# Mutating an antibody Fv against a bacterial GST N-terminal domain-containing protein

The target was a bacterial GST N-terminal domain-containing protein: MLDLYILETCPYSIKVMNYFDEHNISYNKKDITKTENLEKLIKLGGERQVPFLHDTDDDTSMYESDDIIEYVKNKK

The starting Fv, numbered sequentially along each chain, was: VH: EVQLVESGAEVKKPGSSVKVSCKASGYISKYYSTHWVRQAPGQGLEWMGGIVAAFDMTYYAQKFQGRVTITADESTSTAYMELSSLRSEDTAVYYCARMNHKRMSYFEVWGQGTTVTVSS VL: QSALTQPASVSGSLGQSVTISCTGTSSDDLALYFMSWYQQHPGKAPNLMIYETKRASGVSNRFSGSKSGNTASLTISGLQAEDEADYYCSSLADPYSIVFGGGTKLTVL

The predicted pose of the binder on its target:
Amino acid sequence: MLDLYILETCPYSIKVMNYFDEHNISYNKKDITKTENLEKLIKLGGERQVPFLHDTDDDTSMYESDDIIEYVKNKK
Amino acid sequence: EVQLVESGAEVKKPGSSVKVSCKASGYISKYYSTHWVRQAPGQGLEWMGGIVAAFDMTYYAQKFQGRVTITADESTSTAYMELSSLRSEDTAVYYCARMNHKRMSYFEVWGQGTTVTVSS
Amino acid sequence: QSALTQPASVSGSLGQSVTISCTGTSSDDLALYFMSWYQQHPGKAPNLMIYETKRASGVSNRFSGSKSGNTASLTISGLQAEDEADYYCSSLADPYSIVFGGGTKLTVL
């Protein structure tokens, strides 16, 4: 399952969410305005930075909107 | 080593507008945002708003909503802040500052400040 | 509507340590996770010192940031005369909405 850590007003977070929506990619939206999501983001990735992807199926995680989009393209 | 250079000091009448420029030189990533922070004499820092030029996406502090307009010209690496309907309490130093958009909420680089004086 | 509260002034003697506090209004707030600290000398632009708990590039290890409960702290050890300045905390109030504390004047005795 894809957990995408975001801020709703972050342009790069919006870019990834638009890509996922346009391509019917299922994901869990993790808004970091909720402190539990921010704490998980920092624990998983080490940095306060969005967007951040955690694929819970194989524990893959990454920053950077372009890398996240490329990862999902190749996951099929 | 990005440097931010602001336009020169201005003296304005109440009711008029001012437009301050902020030109970046050196390496400029499209992933940075440019923000405006003012400081009235003897007072603290006050955030006014910012722009992510790559997305033409602007953010305004509620206090300045309707009076401030922030724009950017990517071809000249310049951001602009225009404040309208000036009052004496708008007398301040106006700083531009650059935020690392990926890390959010901290200003790595600051302009030298532009003094705007509003007097009759 | 988020606010950051700082003491108006603090003082310390040469060689000693001081701590400047910055308190948010709500523990559910983003404030303490996005905290940064700026030093400003008279007539100069602010300068980034600490972001979260990390020192900005080129900042002396005499400066450190910490967080406990609803309060972030800037600690300056081994006080030197040039540390006399105004210090501001800042945080994210909403996504891309920024707030500054009222500022703290540090006097070095």

Nobody measured binding; every structure and effect here was a computed prediction.

Trial 1. Heavy-chain lysine 102 went to arginine and methionine 104 to isoleucine. Lys102 had touched target Gln49 and paired with Glu64, while Met104 lay against target Leu7, Ile32 and Arg48. The mutations spared predicted affinity, and the starting design remained the incumbent. Arg102 kept the salt bridge and Ile104 the backbone hydrogen bond to target Arg48, which may have sufficed.

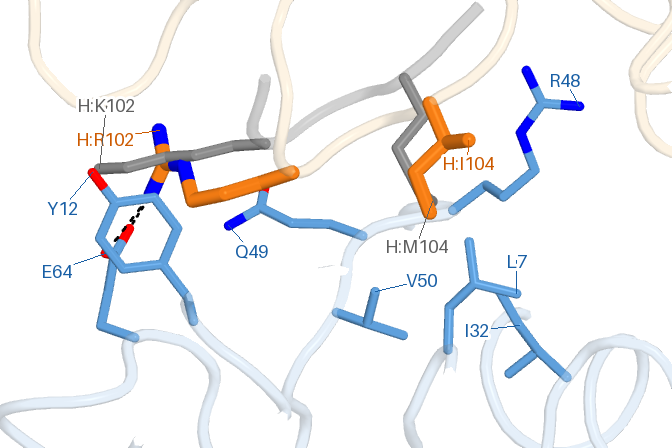
Heavy-chain lysine 102 to arginine and methionine 104 to isoleucine near target Leu7 and Glu64, with old side chains gray, new ones orange and target residues blue. Only one of the repeated predictions is pictured each time, with dashes for its possible hydrogen bonds; the description keeps to bonds found in a majority of the models.

Trial 2. Heavy-chain tyrosine 31, resting on target Tyr12, went to lysine, and heavy-chain tyrosine 59, hydrogen-bonded to target Thr9's backbone, to phenylalanine. With the incumbent as the baseline, this lowered predicted affinity. No reliable pose emerged, though losing a ring at 31 or a hydroxyl at 59 could have mattered.

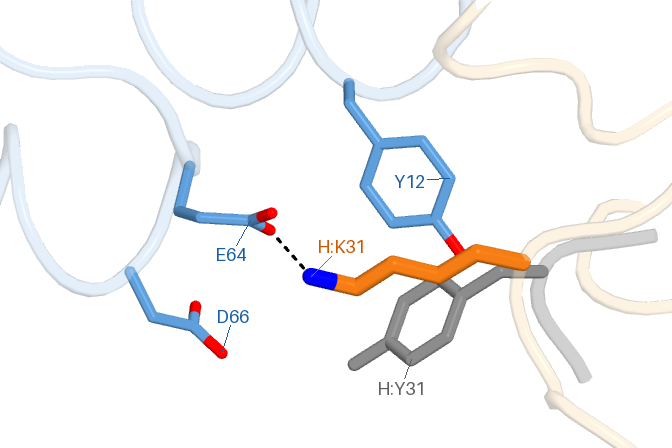
Heavy-chain tyrosine 31 to lysine, with target Tyr12.

Trial 3. Heavy-chain valine 52, touching target Pro11, went to tryptophan, and heavy-chain methionine 104, touching target Leu7, Ile32 and Arg48, to phenylalanine. Once both were made, the modelled interaction was undermined. The antibody could not be placed confidently; perhaps the rings were too bulky.

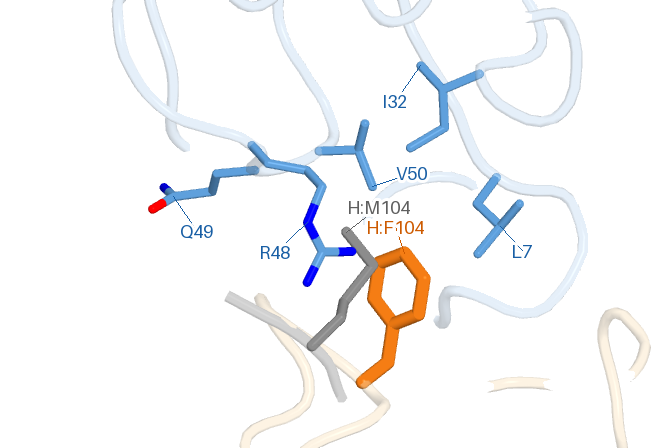
Heavy-chain methionine 104 to phenylalanine, with target Leu7 and Arg48.

Trial 4. Heavy-chain lysine 30, which grazed target Tyr12, went to asparagine, and light-chain leucine 30, against target Thr33, to threonine. The mutations left expected affinity about the same and were not kept. Asn30's backbone bonded to target Tyr12 and Thr30 still met target Thr33, suggesting some tolerance at both positions.

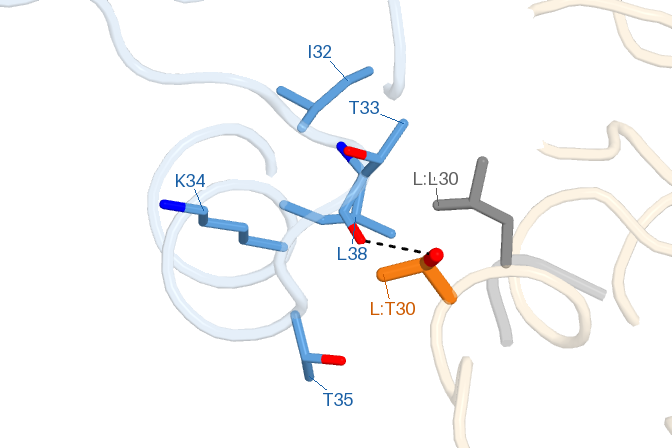
Light-chain leucine 30 to threonine, with target Thr33.

Trial 5. Light-chain tyrosine 33 went to phenylalanine and phenylalanine 34 to glutamate. Tyr33 had hydrogen-bonded to target Glu39, and Phe34 had covered target Leu38 and Arg48. Against the incumbent, predicted affinity fell. The pose was uncertain, but putting a charge beside a leucine was plausibly costly.

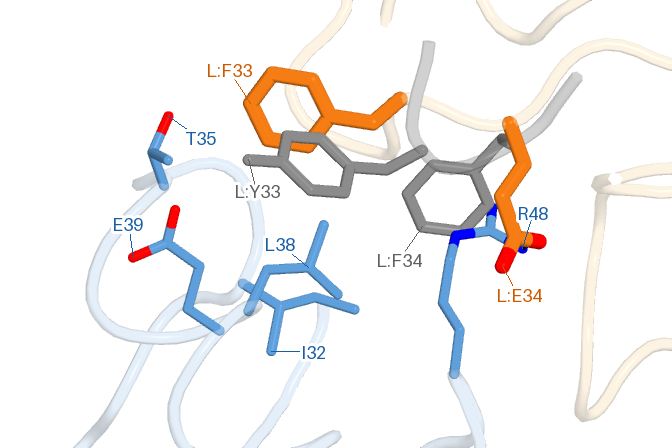
Light-chain tyrosine 33 to phenylalanine and phenylalanine 34 to glutamate, with target Leu38 and Glu39.

Trial 6. Light-chain tyrosine 33 went to asparagine and proline 95 to glutamine. Tyr33 had contacted target Thr35, Leu38, Glu39 and Arg48, and Pro95 target Leu7 and Thr33. With both made, the modelled interaction was greatly strengthened, and this design became the incumbent. Asn33 retained only target Leu38, while Gln95 met target Glu8 and hydrogen-bonded to Asp31. A neutral hydrogen-bond donor may have suited that acidic patch, although neither mutation was tested alone.

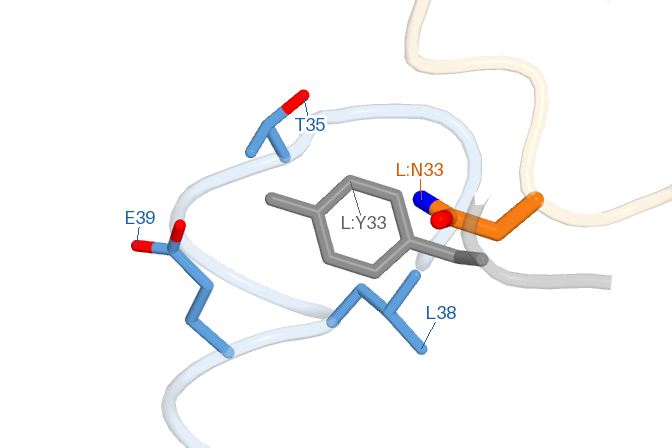
Light-chain tyrosine 33 to asparagine, with target Thr35, Leu38 and Glu39.

Trial 7. Heavy-chain phenylalanine 55, on target Pro11, Ile14 and Lys15, went to leucine, and light-chain phenylalanine 34, on target Leu7, Ile32, Thr33 and Arg48, to isoleucine. The mutations severely compromised predicted affinity. There was no dependable pose, but the smaller side chains probably could not replace the broad rings.

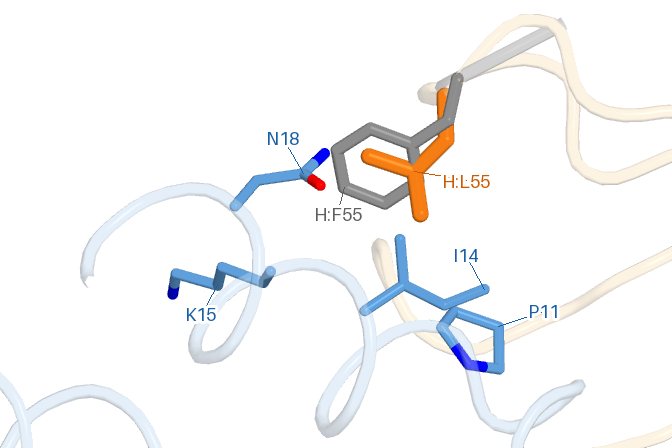
Heavy-chain phenylalanine 55 to leucine, overlaid on the earlier pose, with target Pro11 and Ile14.

Trial 8. Heavy-chain phenylalanine 55, on target Pro11, Ile14 and Lys15, went to isoleucine, and heavy-chain tyrosine 59, on target Thr9, to leucine. Relative to the incumbent, computed affinity dropped sharply. The pose shifted, leaving Ile55 on target Pro11 and Tyr12, and Leu59 on target Thr9. Hydrophobicity alone apparently did not substitute for aromatic shape.

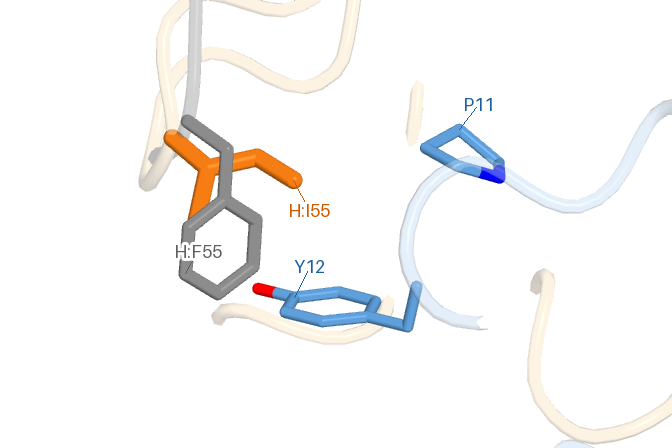
Heavy-chain phenylalanine 55 to isoleucine near target Pro11 and Tyr12, the old binder overlaid on the new pose.

Trial 9. Light-chain asparagine 33, beside target Leu38, went to isoleucine, and light-chain phenylalanine 34, spanning target Leu7, Ile32, Thr33 and Arg48, to leucine. Once these were made, the predicted interaction was badly undermined. Ile33 still touched target Leu38, but Leu34 reached only target Leu7, so reduced packing was a likely cause.

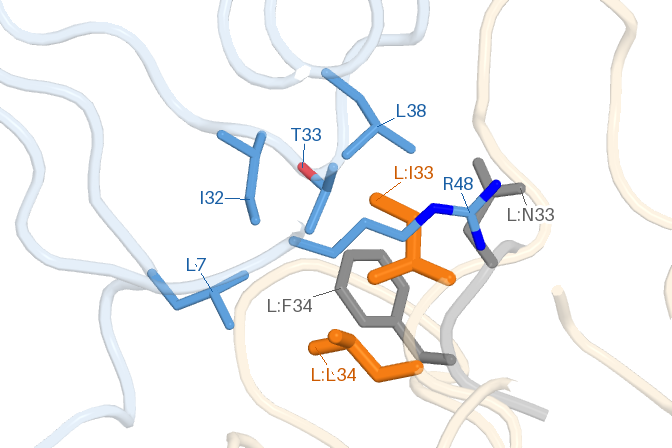
Light-chain asparagine 33 to isoleucine and phenylalanine 34 to leucine, with target Leu7 and Leu38.

Trial 10. Heavy-chain tyrosine 31 went to phenylalanine and methionine 104 to tyrosine. Tyr31 had touched target Pro11, Tyr12 and Lys15, and Met104 target Leu7 and Cys10. The mutations greatly compromised expected affinity. Phe31 kept only target Tyr12, while Tyr104 preserved methionine's packing partners. As in trial 3, a ring at 104 may have fitted poorly, though its contacts did not show this.

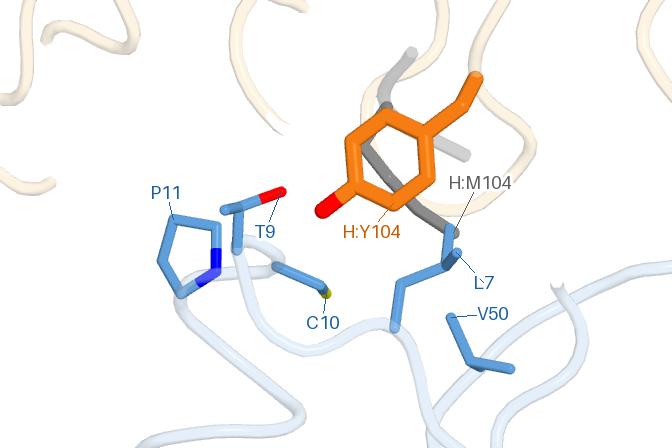
Heavy-chain methionine 104 to tyrosine, with target Leu7 and Cys10.

Trial 11. Heavy-chain histidine 101, without a stable contact, went to valine, and light-chain glutamate 52, salt-bridged to target Arg48, to aspartate. With the incumbent as the baseline, this raised predicted affinity, and both were carried forward. Val101 settled against target Pro11 and Tyr12, and the shorter Asp52 kept the bridge. A compact nonpolar side chain plausibly suited those two rings.

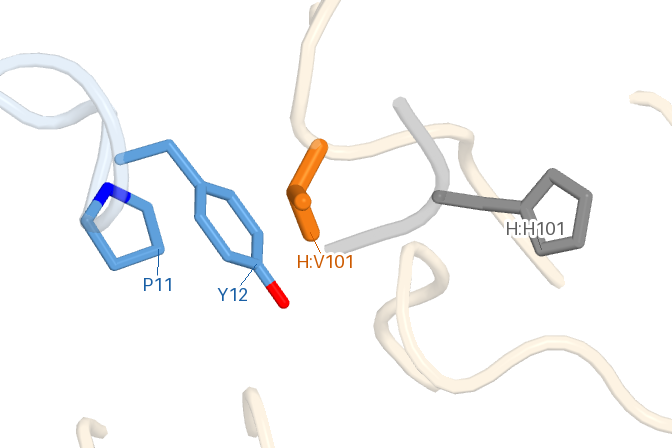
Heavy-chain histidine 101 to valine, with target Pro11 and Tyr12.

Trial 12. Heavy-chain arginine 103, bonded to target Glu47, Arg48 and Gln49, went to glutamine, and light-chain phenylalanine 34, on target Leu7, Ile32, Thr33 and Arg48, to tyrosine. With these in place, the modelled interaction was much weaker. Gln103 bonded only to target Arg48's backbone, while Tyr34 left target Leu7 and bonded to Ile32's backbone. Either the lost salt bridge to target Glu47 or the altered packing could have been responsible.

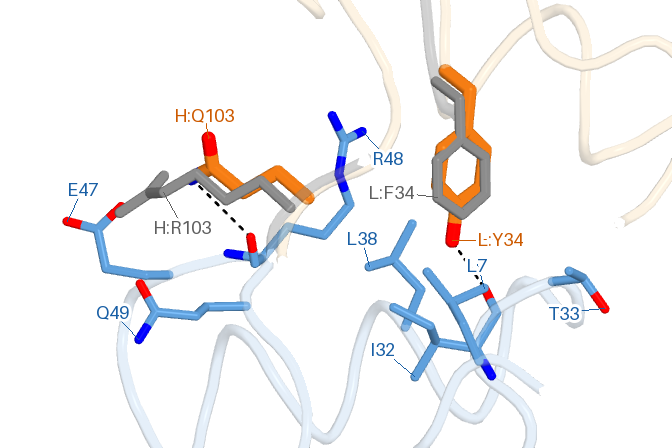
Heavy-chain arginine 103 to glutamine and light-chain phenylalanine 34 to tyrosine, with target Ile32 and Glu47.

Trial 13. Heavy-chain tyrosine 59 went to tryptophan and serine 105 to valine. They had hydrogen-bonded to target Thr9's backbone and target Arg48, respectively. The mutations severely compromised computed affinity. Trp59 merely leaned on target Thr9 and Val105 found no lasting partner, suggesting that at least one hydroxyl mattered.

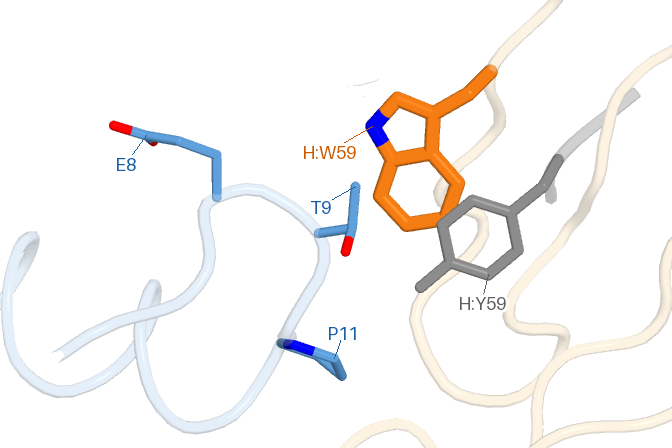
Heavy-chain tyrosine 59 to tryptophan, with target Thr9.

Trial 14. Heavy-chain lysine 102, contacting target Gln49, Val50 and Glu64, went to arginine, and light-chain aspartate 29, hydrogen-bonded to target Thr35, to leucine. Against the incumbent, predicted affinity rose, and both were kept. Arg102 preserved lysine's contacts, Leu29 had no stable partner, and heavy-chain Tyr31 gained a hydrogen bond to target Glu64. That bond may have helped, but arginine had brought no net gain in trial 1's pairing, so the credit remained unclear.

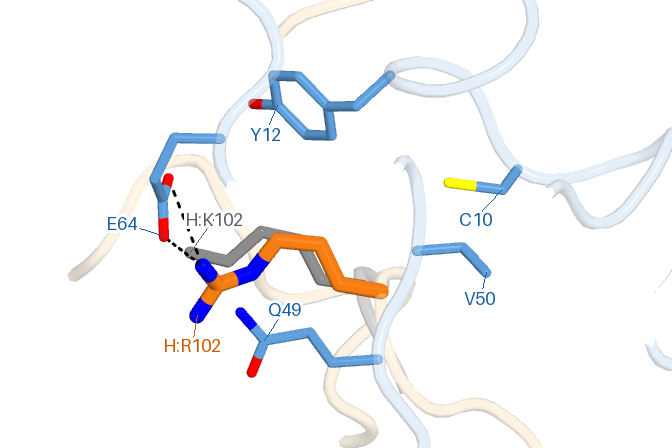
Heavy-chain lysine 102 to arginine, with target Gln49, Val50 and Glu64.

Trial 15. Heavy-chain lysine 30, whose backbone bonded to target Tyr12, went to arginine, and light-chain aspartate 52, paired with target Arg48, to glutamate. Once both were made, the modelled interaction was strongly undermined. Both bonds survived, and although light-chain Asn33 lost a hydrogen bond to target Thr35, the contacts did not readily explain so large a drop.

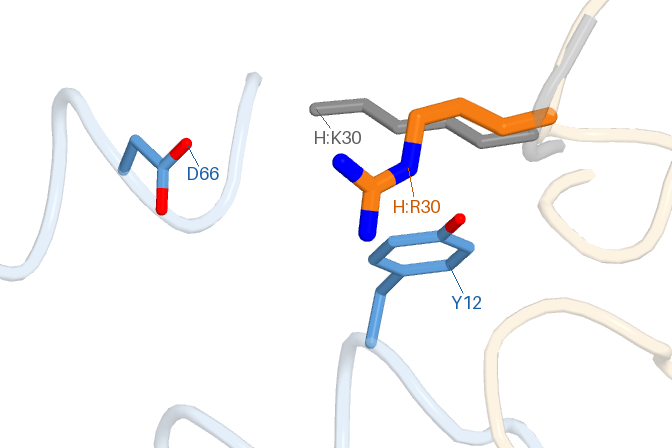
Heavy-chain lysine 30 to arginine, with target Tyr12 and Asp66.

Trial 16. Heavy-chain valine 52, on target Pro11, went to isoleucine, and light-chain leucine 30, on target Thr33, to glutamate. The mutations compromised predicted affinity. Ile52 kept its contact, Glu30 did not, and heavy-chain Tyr31 lost its bond to target Glu64. Charge at 30 or extra bulk at 52 may have been unwelcome.

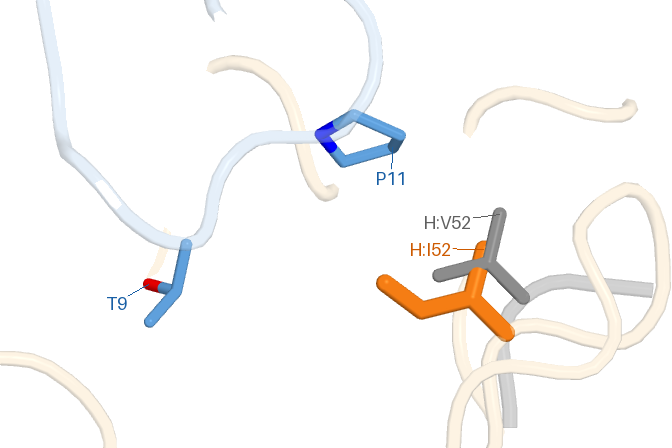
Heavy-chain valine 52 to isoleucine, with target Thr9 and Pro11.

Trial 17. Heavy-chain phenylalanine 55, on target Pro11 and Tyr12, went to serine, and light-chain glutamine 95, contacting target Glu8, Thr9, Asp31 and Thr33, to glutamate. Relative to the incumbent, expected affinity fell steeply. Ser55 only brushed target Pro11, and Glu95 held no persistent contact, possibly repelled by target Glu8 and Asp31.

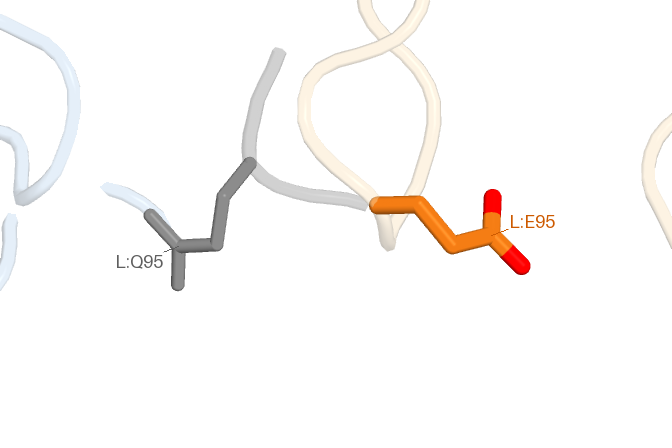
Light-chain glutamine 95 to glutamate, the old binder overlaid on the new pose.

The best design combined the mutations of trials 6, 11 and 14. Its interface was confidently modelled, and it was predicted to be far better than the start: VH: EVQLVESGAEVKKPGSSVKVSCKASGYISKYYSTHWVRQAPGQGLEWMGGIVAAFDMTYYAQKFQGRVTITADESTSTAYMELSSLRSEDTAVYYCARMNVRRMSYFEVWGQGTTVTVSS VL: QSALTQPASVSGSLGQSVTISCTGTSSDLLALNFMSWYQQHPGKAPNLMIYDTKRASGVSNRFSGSKSGNTASLTISGLQAEDEADYYCSSLADQYSIVFGGGTKLTVL

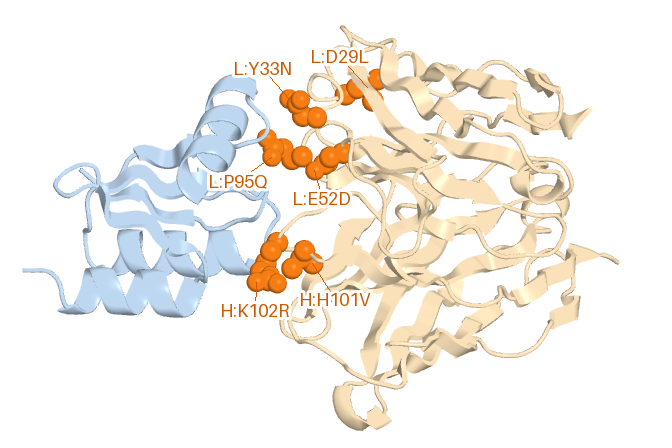
The final complex, with the target pale blue, the binder pale orange and side chains differing from the start as orange spheres.

So what did this target want? Mutations came in pairs, so each preference was an inference. Around target Pro11 and Tyr12, the predictions favored heavy-chain rings at Tyr31 and Phe55 and compact valines at 52 and 101, with Tyr59 bonding to target Thr9's backbone. Against target Leu7, they favored light-chain Phe34 and a nonaromatic hydrophobic residue at heavy-chain 104.

They also favored complementary charges: heavy-chain Arg102 and Arg103 facing target Glu64 and Glu47, and light-chain Asp52 facing target Arg48. Neutral amides suited light-chain 33 and 95. They argued against shrinking heavy-chain Phe55 or light-chain Phe34, replacing heavy-chain Tyr59, enlarging heavy-chain Val52, putting a ring at heavy-chain 104, or placing acids at light-chain 30, 34 or 95.